# Changing a nanobody against an OmpR/PhoB-type domain protein

The target is an OmpR/PhoB-type domain-containing protein from the Streptomycetaceae, and the sequence here may be just one domain of it.

Target sequence: MTLYFQVLGPLEARRNAESITPQPTKIRALTALLCVKAGSVVSRDFLLDALWAEHPPRTARTALQVYISRLRKHLDVHGGFAHRLVTKPHGYVLELKPEELDLHRFELYVGQAKAAQAMGHEVEALRCWQAACALWRGPALADLRGLPIFDNLARQLDERRLNALEQRIALEVLLGHGNGIIGELYGLVAEYPLWENLHCQLMIALYRNGRVAEALQVYQKIRESLVRELGLEPGEQIRRLHGSVLARDPRLGSRYLDARAA

The binder is a nanobody (VHH) of 120 residues.

Starting sequence: QVQLQESGGGLVQPGGSLRLSCAASGLIYPINVMSWYRQAPGKERELVATTFVGTGKTQYADSVKGRFTISRDNAKNTVSLQMNSLKPEDTAVYYCNLKALSRYPLYQYWGQGTQVTVSS

The predicted pose of the binder on its target:
Amino acid sequence: MTLYFQVLGPLEARRNAESITPQPTKIRALTALLCVKAGSVVSRDFLLDALWAEHPPRTARTALQVYISRLRKHLDVHGGFAHRLVTKPHGYVLELKPEELDLHRFELYVGQAKAAQAMGHEVEALRCWQAACALWRGPALADLRGLPIFDNLARQLDERRLNALEQRIALEVLLGHGNGIIGELYGLVAEYPLWENLHCQLMIALYRNGRVAEALQVYQKIRESLVRELGLEPGEQIRRLHGSVLARDPRLGSRYLDARAA
Amino acid sequence: QVQLQESGGGLVQPGGSLRLSCAASGLIYPINVMSWYRQAPGKERELVATTFVGTGKTQYADSVKGRFTISRDNAKNTVSLQMNSLKPEDTAVYYCNLKALSRYPLYQYWGQGTQVTVSS
């Protein structure tokens, strides 16, 4: 019997393959908060502020106790997991094994990817970054956004997603896999028109695939966006890359072949 | 939450002056761009003036150059628009706009608007 929670997207809970996601909105929100902070005590005051923000009812403390009781009963009915939700003097903790939360699995893959990169094992690092990215089913906590605390938590998680995506793409391009992700890269630069690193990766992938004119157009588009939106010229890294593309610098060529030469 | 409050609108005769102010409150990310927009009845919202925090540069729509001045208060999250030599064509709702770049997304905040009416 396995318990699995997912917060890297809409909140979901599973026992084995069966969905056991709580349905009431306040119970889902409570579950998500406890999952994001799994293994740590979440204070009653934090939970009250998160669930009721600027308009707590006079009975908010009693309502929280009821929601905790309902969640504990829900976990018990769906597999005898009530003991995982532990009451502490100042709050509550949800105790999960590392494999029981997608966020913990994500953190594990990120740690493994970074360790592999530190040792120069780029193929292993790419596999780990790909696994980390694959855990995401959409924007973090997508079904719970609208409360201030969830907007902030979801933003923090989304930035970790985007950092993992940046690392995966950089390694795919470095290892000569850039041609296969050009379509994805075009979609990402359209979504994030000021993200200089992604534009660099798209320019490199285009150049290596013989699409030099498009690489130059990618640079021109981000320059126009930076000037229009921020009043800034592009940073040094992308300016140097632009110069290298114009010069047809052979060092921008097949990095995959260079990796095999060792 | 970030909230923007415009003030300083009103009724003024042609040739007159008004000073608009926009005060921001709440949790604010570092602001990169502060702008004023306006929308006349039946028209699209148009950019009037911009100040870029990083460079200090300012930009103005051609229709207001030499008459309007955008400025910001260093110690406060405030942006102002001094409007001189007002014309009936300047009649519109004026909106404050602030932009902040997080590492990846560009966040944008709008005020509720303040009415400026130029007529005899």
């Amino acid at each position: 019997m396995t318990l699995y929670f997912q917060v890297l997207g809409p909140l979901e809970a599973r026992r084995n393959a069966e969905s056991i996601t709580p349905q009431p909105t306040k119970i889902r929100a409570l579950t998500a908060l406890l999952c994001v902070k799994a293994g740590s005590v979440v204070s009653r005051d934090f939970l009250l502020d998160a669930l009721w923000a600027e308009h707590p009812p006079r009975t908010a403390r009693t309502a929280l106790q009821v929601y905790i009781s309902r969640l504990r009963k829900h976990l018990d009915v769906h597999g005898g997991f009530a003991h995982r939700l532990v009451t502490k003097p100042h709050g509550y903790v949800l105790e999960l094994k590392p494999e029981e939360l997608d966020l913990h699995r994500f953190e594990l893959y990120v740690g493994q990817a970074k360790a592999a990169q530190a040792m120069g094992h780029e193929v292993e690092a790419l596999r780990c970054w790909q696994a980390a990215c694959a855990l995401w089913r959409g924007p973090a906590l997508a079904d719970l956004r609208g409360l201030p605390i969830f907007d902030n938590l979801a933003r923090q998680l989304d930035e970790r997603r985007l950092n993992a995506l940046e690392q995966r793409i950089a390694l795919e391009v470095l290892l000569g896999h850039g041609n296969g992700i050009i379509g994805e890269l075009y979609g990402l630069v359209a979504e994030y028109p000021l993200w200089e690193n992604l534009h660099c990766q798209l320019m490199i992938a285009l150049y290596r695939n013989g699409r030099v004119a498009e690489a130059l157009q990618v640079y021109q588009k981000i320059r126009e966006s930076l000037v229009r939106e921020l009043g800034l010229e592009p940073g040094e890294q992308i300016r140097r890359l632009h110069g290298s593309v114009l010069a047809r610098d052979p060092r921008l060529g097949s990095r995959y072949l260079d990796a095999r030469a060792a | 939450q970030v909230q923007l409050q415009e003030s300083g609108g009103g009724l003024v005769q042609p040739g007159g002056s008004l000073r608009l102010s926009c005060a921001a409150s709440g949790l604010i990310y570092p602001i990169n761009v502060m702008s004023w927009y306006r929308q006349a009845p039946g028209k699209e919202r148009e950019l009037v003036a911009t100040t870029f925090v990083g460079t200090g540069k300012t930009q103005y729509a051609d229709s207001v150059k030499g008459r309007f001045t955008i400025s910001r208060d260093n110690a406060k999250n405030t942006v102002s628009l001094q409007m001189n030599s007002l014309k009936p064509e300047d009649t519109a709702v004026y909106y404050c706009n602030l932009k902040a770049l997080s590492r990846y997304p560009l966040y944008q905040y709008w005020g509720q608007g303040t009415q400026v009416t130029v007529s005899s």

The site on the target combines a helical stretch carrying R155, E159, L162, N163 and E166, a loop carrying Y192, L194 and W195, and a helix end where E229 and L230 lead into G231. It offers hydrophobic patches among mostly acidic side chains. The nanobody meets it mainly through CDR3, with CDR1 and CDR2 lying near the target's L230.

Numbering is sequential along each chain rather than by an antibody scheme, so every residue below that is numbered above 120 is the target's. All structures and outcomes here are computed predictions, not measurements, and real binding may differ. Each mutant is made from, and compared with, the best design so far, which I call the baseline.

## 1. Y29H + L106I

A note on Y29H + L106I: it is predicted to weaken affinity for the target. In the baseline, Y29 in CDR1 grazes the target's R155, and L106 in CDR3 rests against L194. The mutant cannot be placed reliably, so there are no new contacts to read. Histidine offers a smaller ring and isoleucine branches closer to the backbone, and either could spoil the fit.

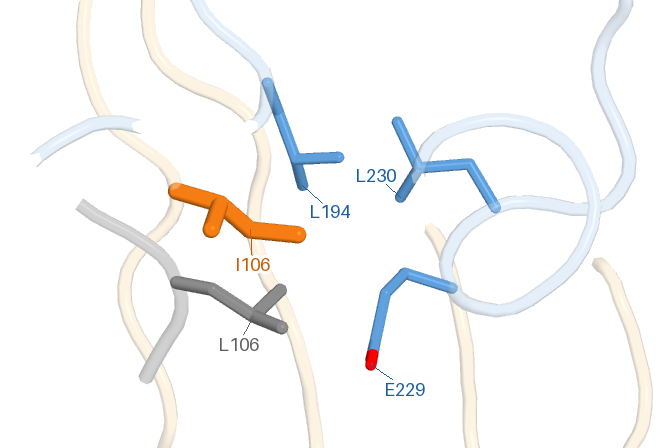
L106I beside the target's L194, E229 and L230, with the old side chain in gray, the new one in orange and target residues in blue. Here and below, any dashes link polar atoms that lie close in one sampled model; only those that persist from model to model count as bonds in the text.

## 2. R103K + Y109F

My read on R103K + Y109F is a probable gain in predicted affinity. Lysine at CDR3 position 103 keeps the salt bridge that arginine makes with the target's E166. Y109 has no steady contact, whereas F109, lacking the hydroxyl, just reaches R155.

The neighbors are also well seated in this design: the binder's Y29 lies against R155, Y104 hydrogen-bonds to N163, and Y107 hydrogen-bonds to E159. The loops may settle better as a whole, though I cannot credit either change alone. Both are carried forward as the new baseline.

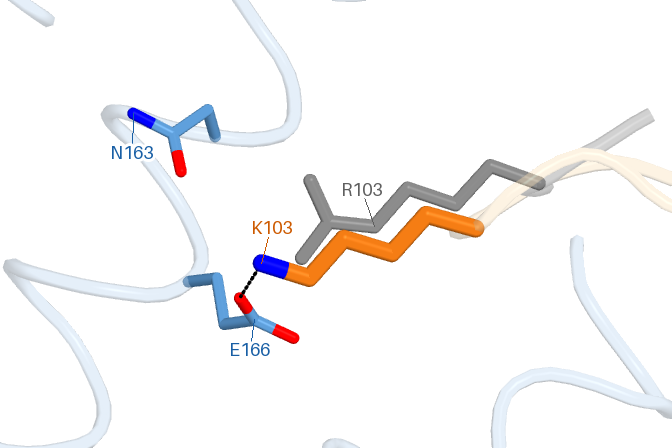
R103K with the target's N163 and E166.

## 3. F52L + F109Q

As far as predicted binding goes, F52L + F109Q is strongly detrimental. F52 in CDR2 covers the target's L230 and G231, while F109 has only its light touch on R155. The mutant has no dependable docking. Glycine leaves backbone exposed, which a flat ring can cover better than leucine, so F52L is a plausible culprit, but the polar glutamine may contribute too.

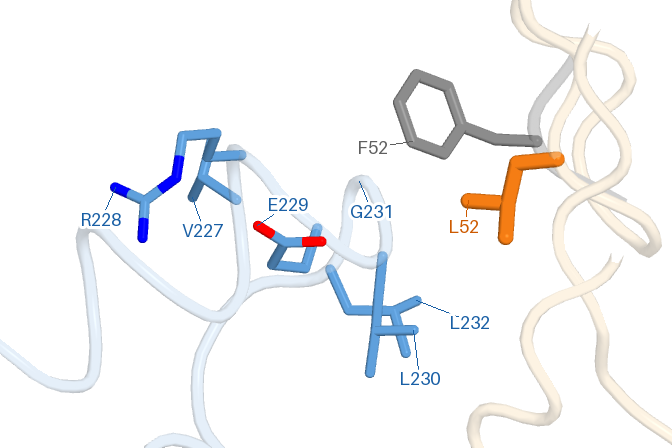
F52L, laid onto the baseline pose, near the target's E229, L230 and G231.

## 4. N32I

By the model's reckoning, the N32I variant is a far weaker binder than the baseline. N32 in CDR1 sits against the target's L230, and with isoleucine the binding mode becomes uncertain. A hydrophobic side chain beside a leucine sounds attractive, so the contact does not explain this. Perhaps asparagine supports a loop shape that a beta-branched residue cannot.

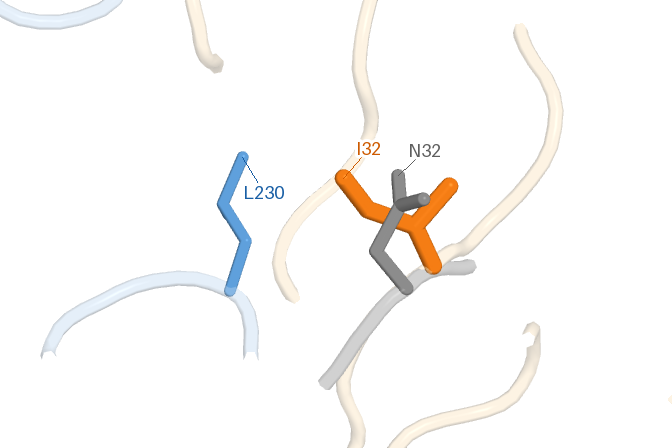
N32I next to the target's L230.

## 5. K103Y + L106F

The binder with K103Y + L106F is predicted to underperform the baseline badly. K103 pairs with the target's E166 and L106 contacts L194, but no clear complex emerges with the two aromatics. Tyrosine cannot form the salt bridge, and phenylalanine may crowd the space that leucine fills. Their shares of the loss cannot be separated.

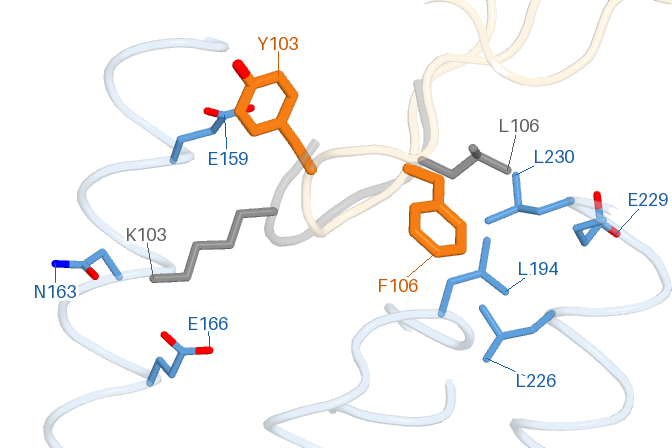
K103Y + L106F, laid onto the baseline pose, with target residues including E166, L194 and L230.

## 6. Y29L + F109R

Y29L + F109R is expected to weaken affinity sharply. Both original rings are at the target's R155, Y29 firmly and F109 lightly, and the mutant's position on the target is unresolved. Aromatic faces suit arginine's flat, charged end. This pair removes both rings and brings in a like charge, any of which could be costly.

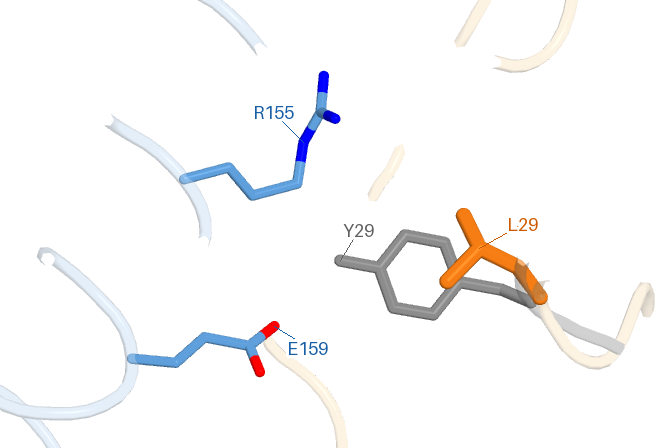
Y29L, laid onto the baseline pose, near the target's R155 and E159.

## 7. F52L + S102T

I read F52L + S102T as a large loss in predicted affinity. The baseline has F52 over the target's L230 and G231, and S102 in CDR3 hydrogen-bonded to E159; the mutant yields no trustworthy arrangement. Threonine keeps a hydroxyl, though its methyl needs room. F52L is shared with mutant 3, which raises my suspicion of it without isolating it.

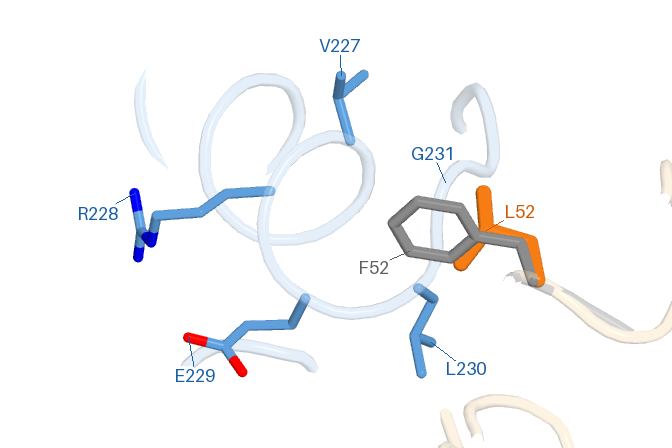
F52L, laid onto the baseline pose, beside the target's V227 to G231.

## 8. V33A + Y104F

For predicted binding, V33A + Y104F is about neutral. V33 in CDR1 touches the target's L230, whereas alanine only brushes E229. In CDR3, F104 keeps the tyrosine's contacts with L162, N163, E166 and W195 but loses the hydrogen bond to N163. The ring seems to matter more than its hydroxyl, and position 33 seems able to shrink, unless the two changes offset each other. Neither is kept.

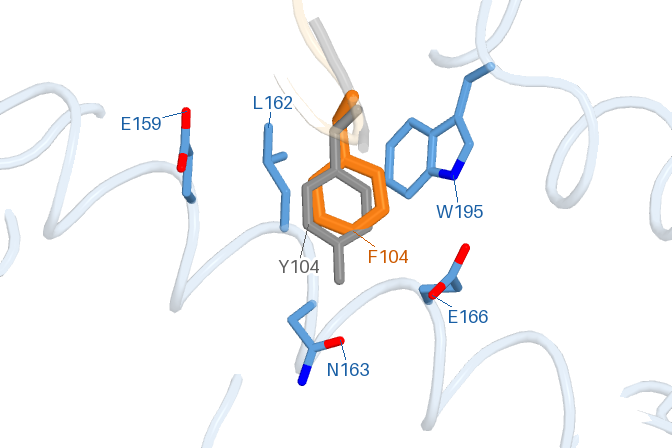
Y104F among the target's E159, L162, N163, E166 and W195.

## 9. Y104F + L106G

The Y104F + L106G variant is computed to bind much more weakly than the baseline. Y104 normally lies against the target's L162 and W195, with L106 on L194, and this mutant finds no convincing seat. Since Y104F is tolerated in mutant 8, glycine is the likelier cause. It removes the side chain that meets L194 and may also loosen CDR3.

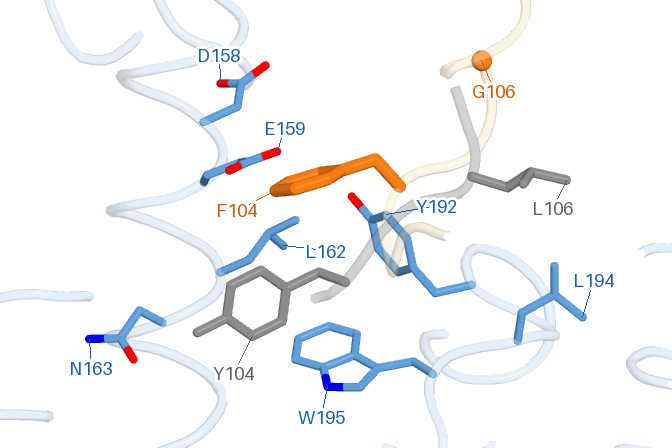
Y104F + L106G, laid onto the baseline pose, with target residues including L162, N163, L194 and W195.

## 10. Y29A

The binder with Y29A falls far short of the baseline in the prediction. Alanine removes the ring that lies against the target's R155, and the docking becomes unreliable. This single change shows that position 29 matters in its own right. Together with the histidine and leucine mutants, it suggests that arginine is best met here by a full-sized aromatic ring.

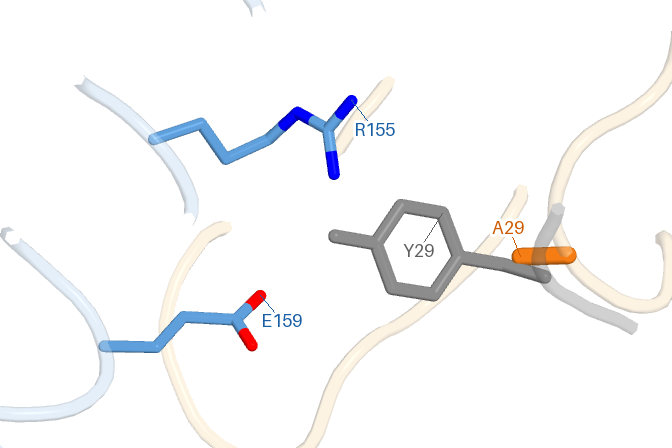
Y29A near the target's R155 and E159.

## 11. Y104N

Y104N is predicted to weaken affinity greatly. The tyrosine spans the target's L162, N163, E166 and W195, and with asparagine the complex is poorly defined. Asparagine can form hydrogen bonds, but it is too short to replace a ring against leucine and tryptophan. That fits the tolerance of phenylalanine: nonpolar bulk appears to be what counts.

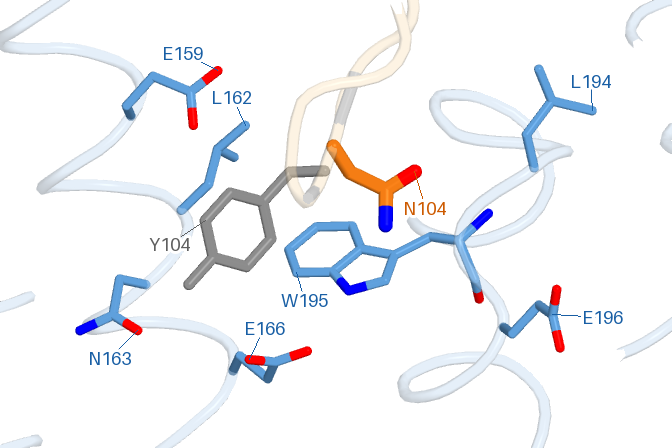
Y104N with target residues including L162, N163, E166 and W195.

## 12. L106I + Y107E

My read on L106I + Y107E is a steep drop in predicted affinity. L106 meets the target's L194, while Y107 in CDR3 lies along R155 and E159 and hydrogen-bonds to the latter. The mutant has no credible placement. Glutamate might pair with R155, but it loses the ring and puts a negative charge beside E159. L106I also appears in mutant 1, so the blame may be shared.

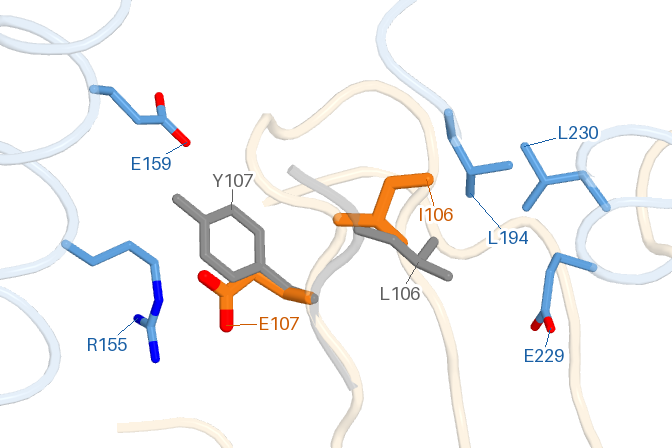
L106I + Y107E, laid onto the baseline pose, with target residues including R155, E159 and L194.

## 13. Y104E

Where modelled binding is concerned, Y104E is highly detrimental. The ring against the target's L162 and W195 is gone, and no firm binding mode replaces the old one. As with asparagine, I infer lost hydrophobic contact, here probably compounded by a carboxylate between the target's E159 and E166.

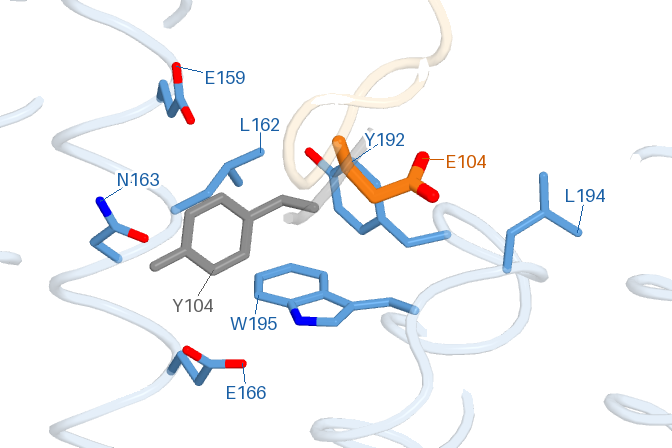
Y104E with target residues including E159, L162, E166 and W195.

## 14. T55V + L106Y

By the model's reckoning, T55V + L106Y makes a much weaker binder than the baseline. T55 in CDR2 only skims the target's G231, while L106 sits on L194, and the mutant's orientation is uncertain. Valine is close to threonine in shape, so I lean toward the bulky tyrosine as the cause, echoing phenylalanine in mutant 5. Neither aromatic is tested alone, however.

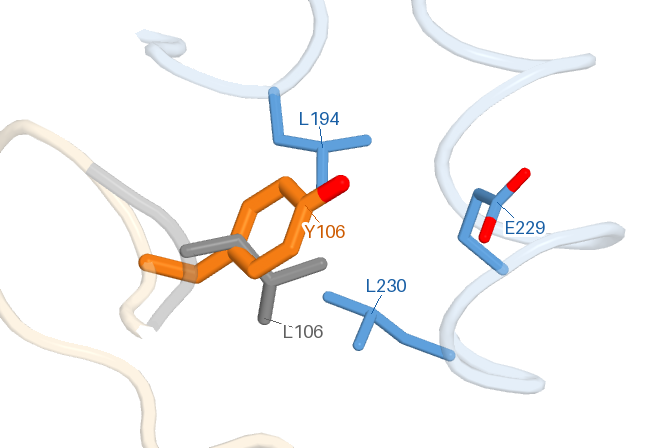
L106Y near the target's L194, E229 and L230.

## 15. V33K

The binder with V33K is expected to underperform the baseline. Valine contacts the target's L230, and with lysine the nanobody no longer docks clearly. The nearby E229 might seem inviting, but it already pairs with the binder's K99. Given that alanine is tolerated in mutant 8, the trouble is probably added length or charge more than the loss of valine.

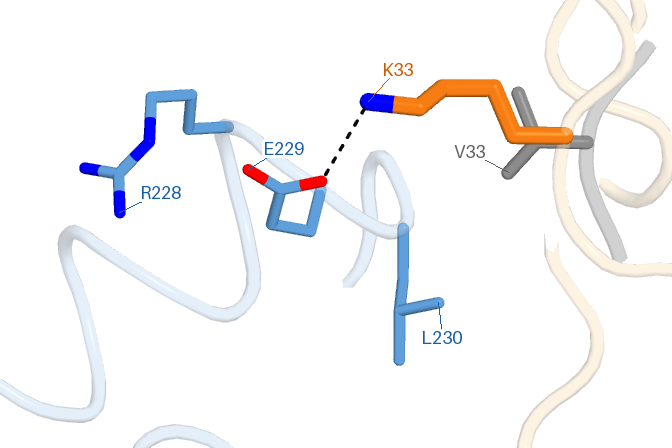
V33K beside the target's R228, E229 and L230.

## 16. L106N

L106N is predicted to cut affinity heavily. Asparagine is roughly leucine's size but presents a polar amide to the target's L194, and no reliable complex results. Here position 106 is changed alone, and the outcome points to a need for hydrophobic contact. The isoleucine, phenylalanine, tyrosine and glycine mutants hint that shape matters too, though each carries a second change.

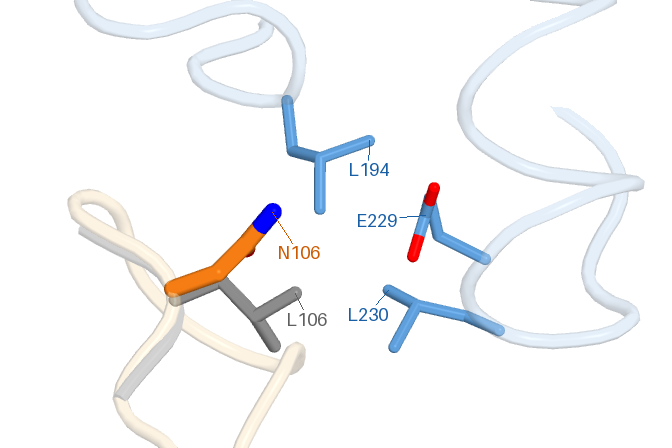
L106N, laid onto the baseline pose, near the target's L194, E229 and L230.

## 17. P105A

I read P105A as a large gain in predicted affinity. Alanine at this CDR3 position keeps proline's contact with the target's Y192, and the neighboring Y104 adds a contact with E159. That modest difference hardly accounts for so large an effect. Proline restricts the backbone, so releasing it may let the loop seat Y104 and L106 more comfortably. The change is kept.

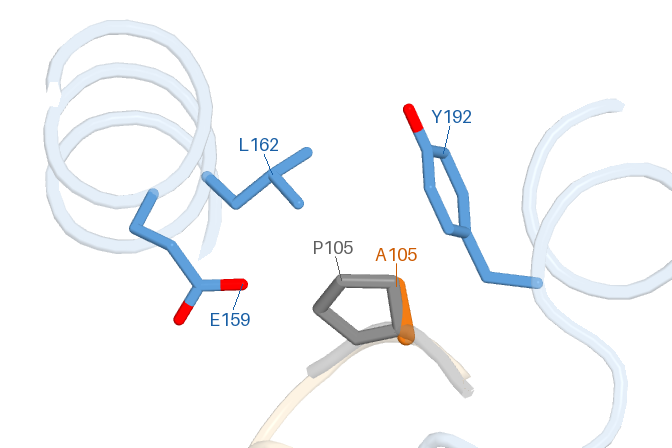
P105A with the target's E159, L162 and Y192.

## The resulting design

The best design overall carries R103K + P105A + Y109F. It is predicted to bind far better than the starting nanobody, although the modelled interface is only moderately certain.

Final sequence: QVQLQESGGGLVQPGGSLRLSCAASGLIYPINVMSWYRQAPGKERELVATTFVGTGKTQYADSVKGRFTISRDNAKNTVSLQMNSLKPEDTAVYYCNLKALSKYALYQFWGQGTQVTVSS

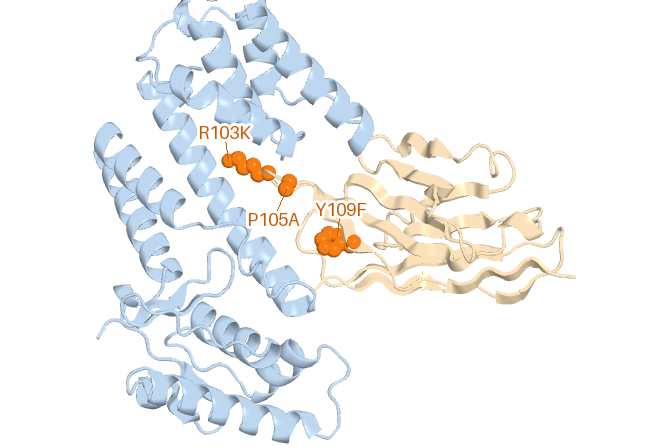
The whole final complex, with the target in pale blue, the binder in pale orange and the side chains that differ from the start as orange spheres.

## What this target wants from a binder

The predictions favor a CDR3 that covers the target's hydrophobic patches and complements the acids around them. The clearest preferences are an aromatic ring at binder position 104 against L162 and W195, leucine at 106 against L194, and alanine over proline at 105 beside Y192. In CDR1, they favor tyrosine at 29 against R155, with the binder's Y107 and F109 also gathered around that arginine.

Around the target's L230, the favored design retains N32, a small nonpolar residue at 33, F52 and L101. Its polar contacts pair the binder's K99 with E229, K103 with E166, and S102 and Y107 with E159. The evidence for positions 52, 102, 103, 107 and 109 comes only from paired changes, and 99 and 101 are never varied.

The predictions argue against stripping the ring from 29 or 104, putting a polar residue at 106, or placing isoleucine at 32 or lysine at 33. They also disfavor a carboxylate at 104 and, less certainly, one at 107 or a change of shape at 106. The changes that help in the models are modest ones within CDR3 that preserve its existing contacts.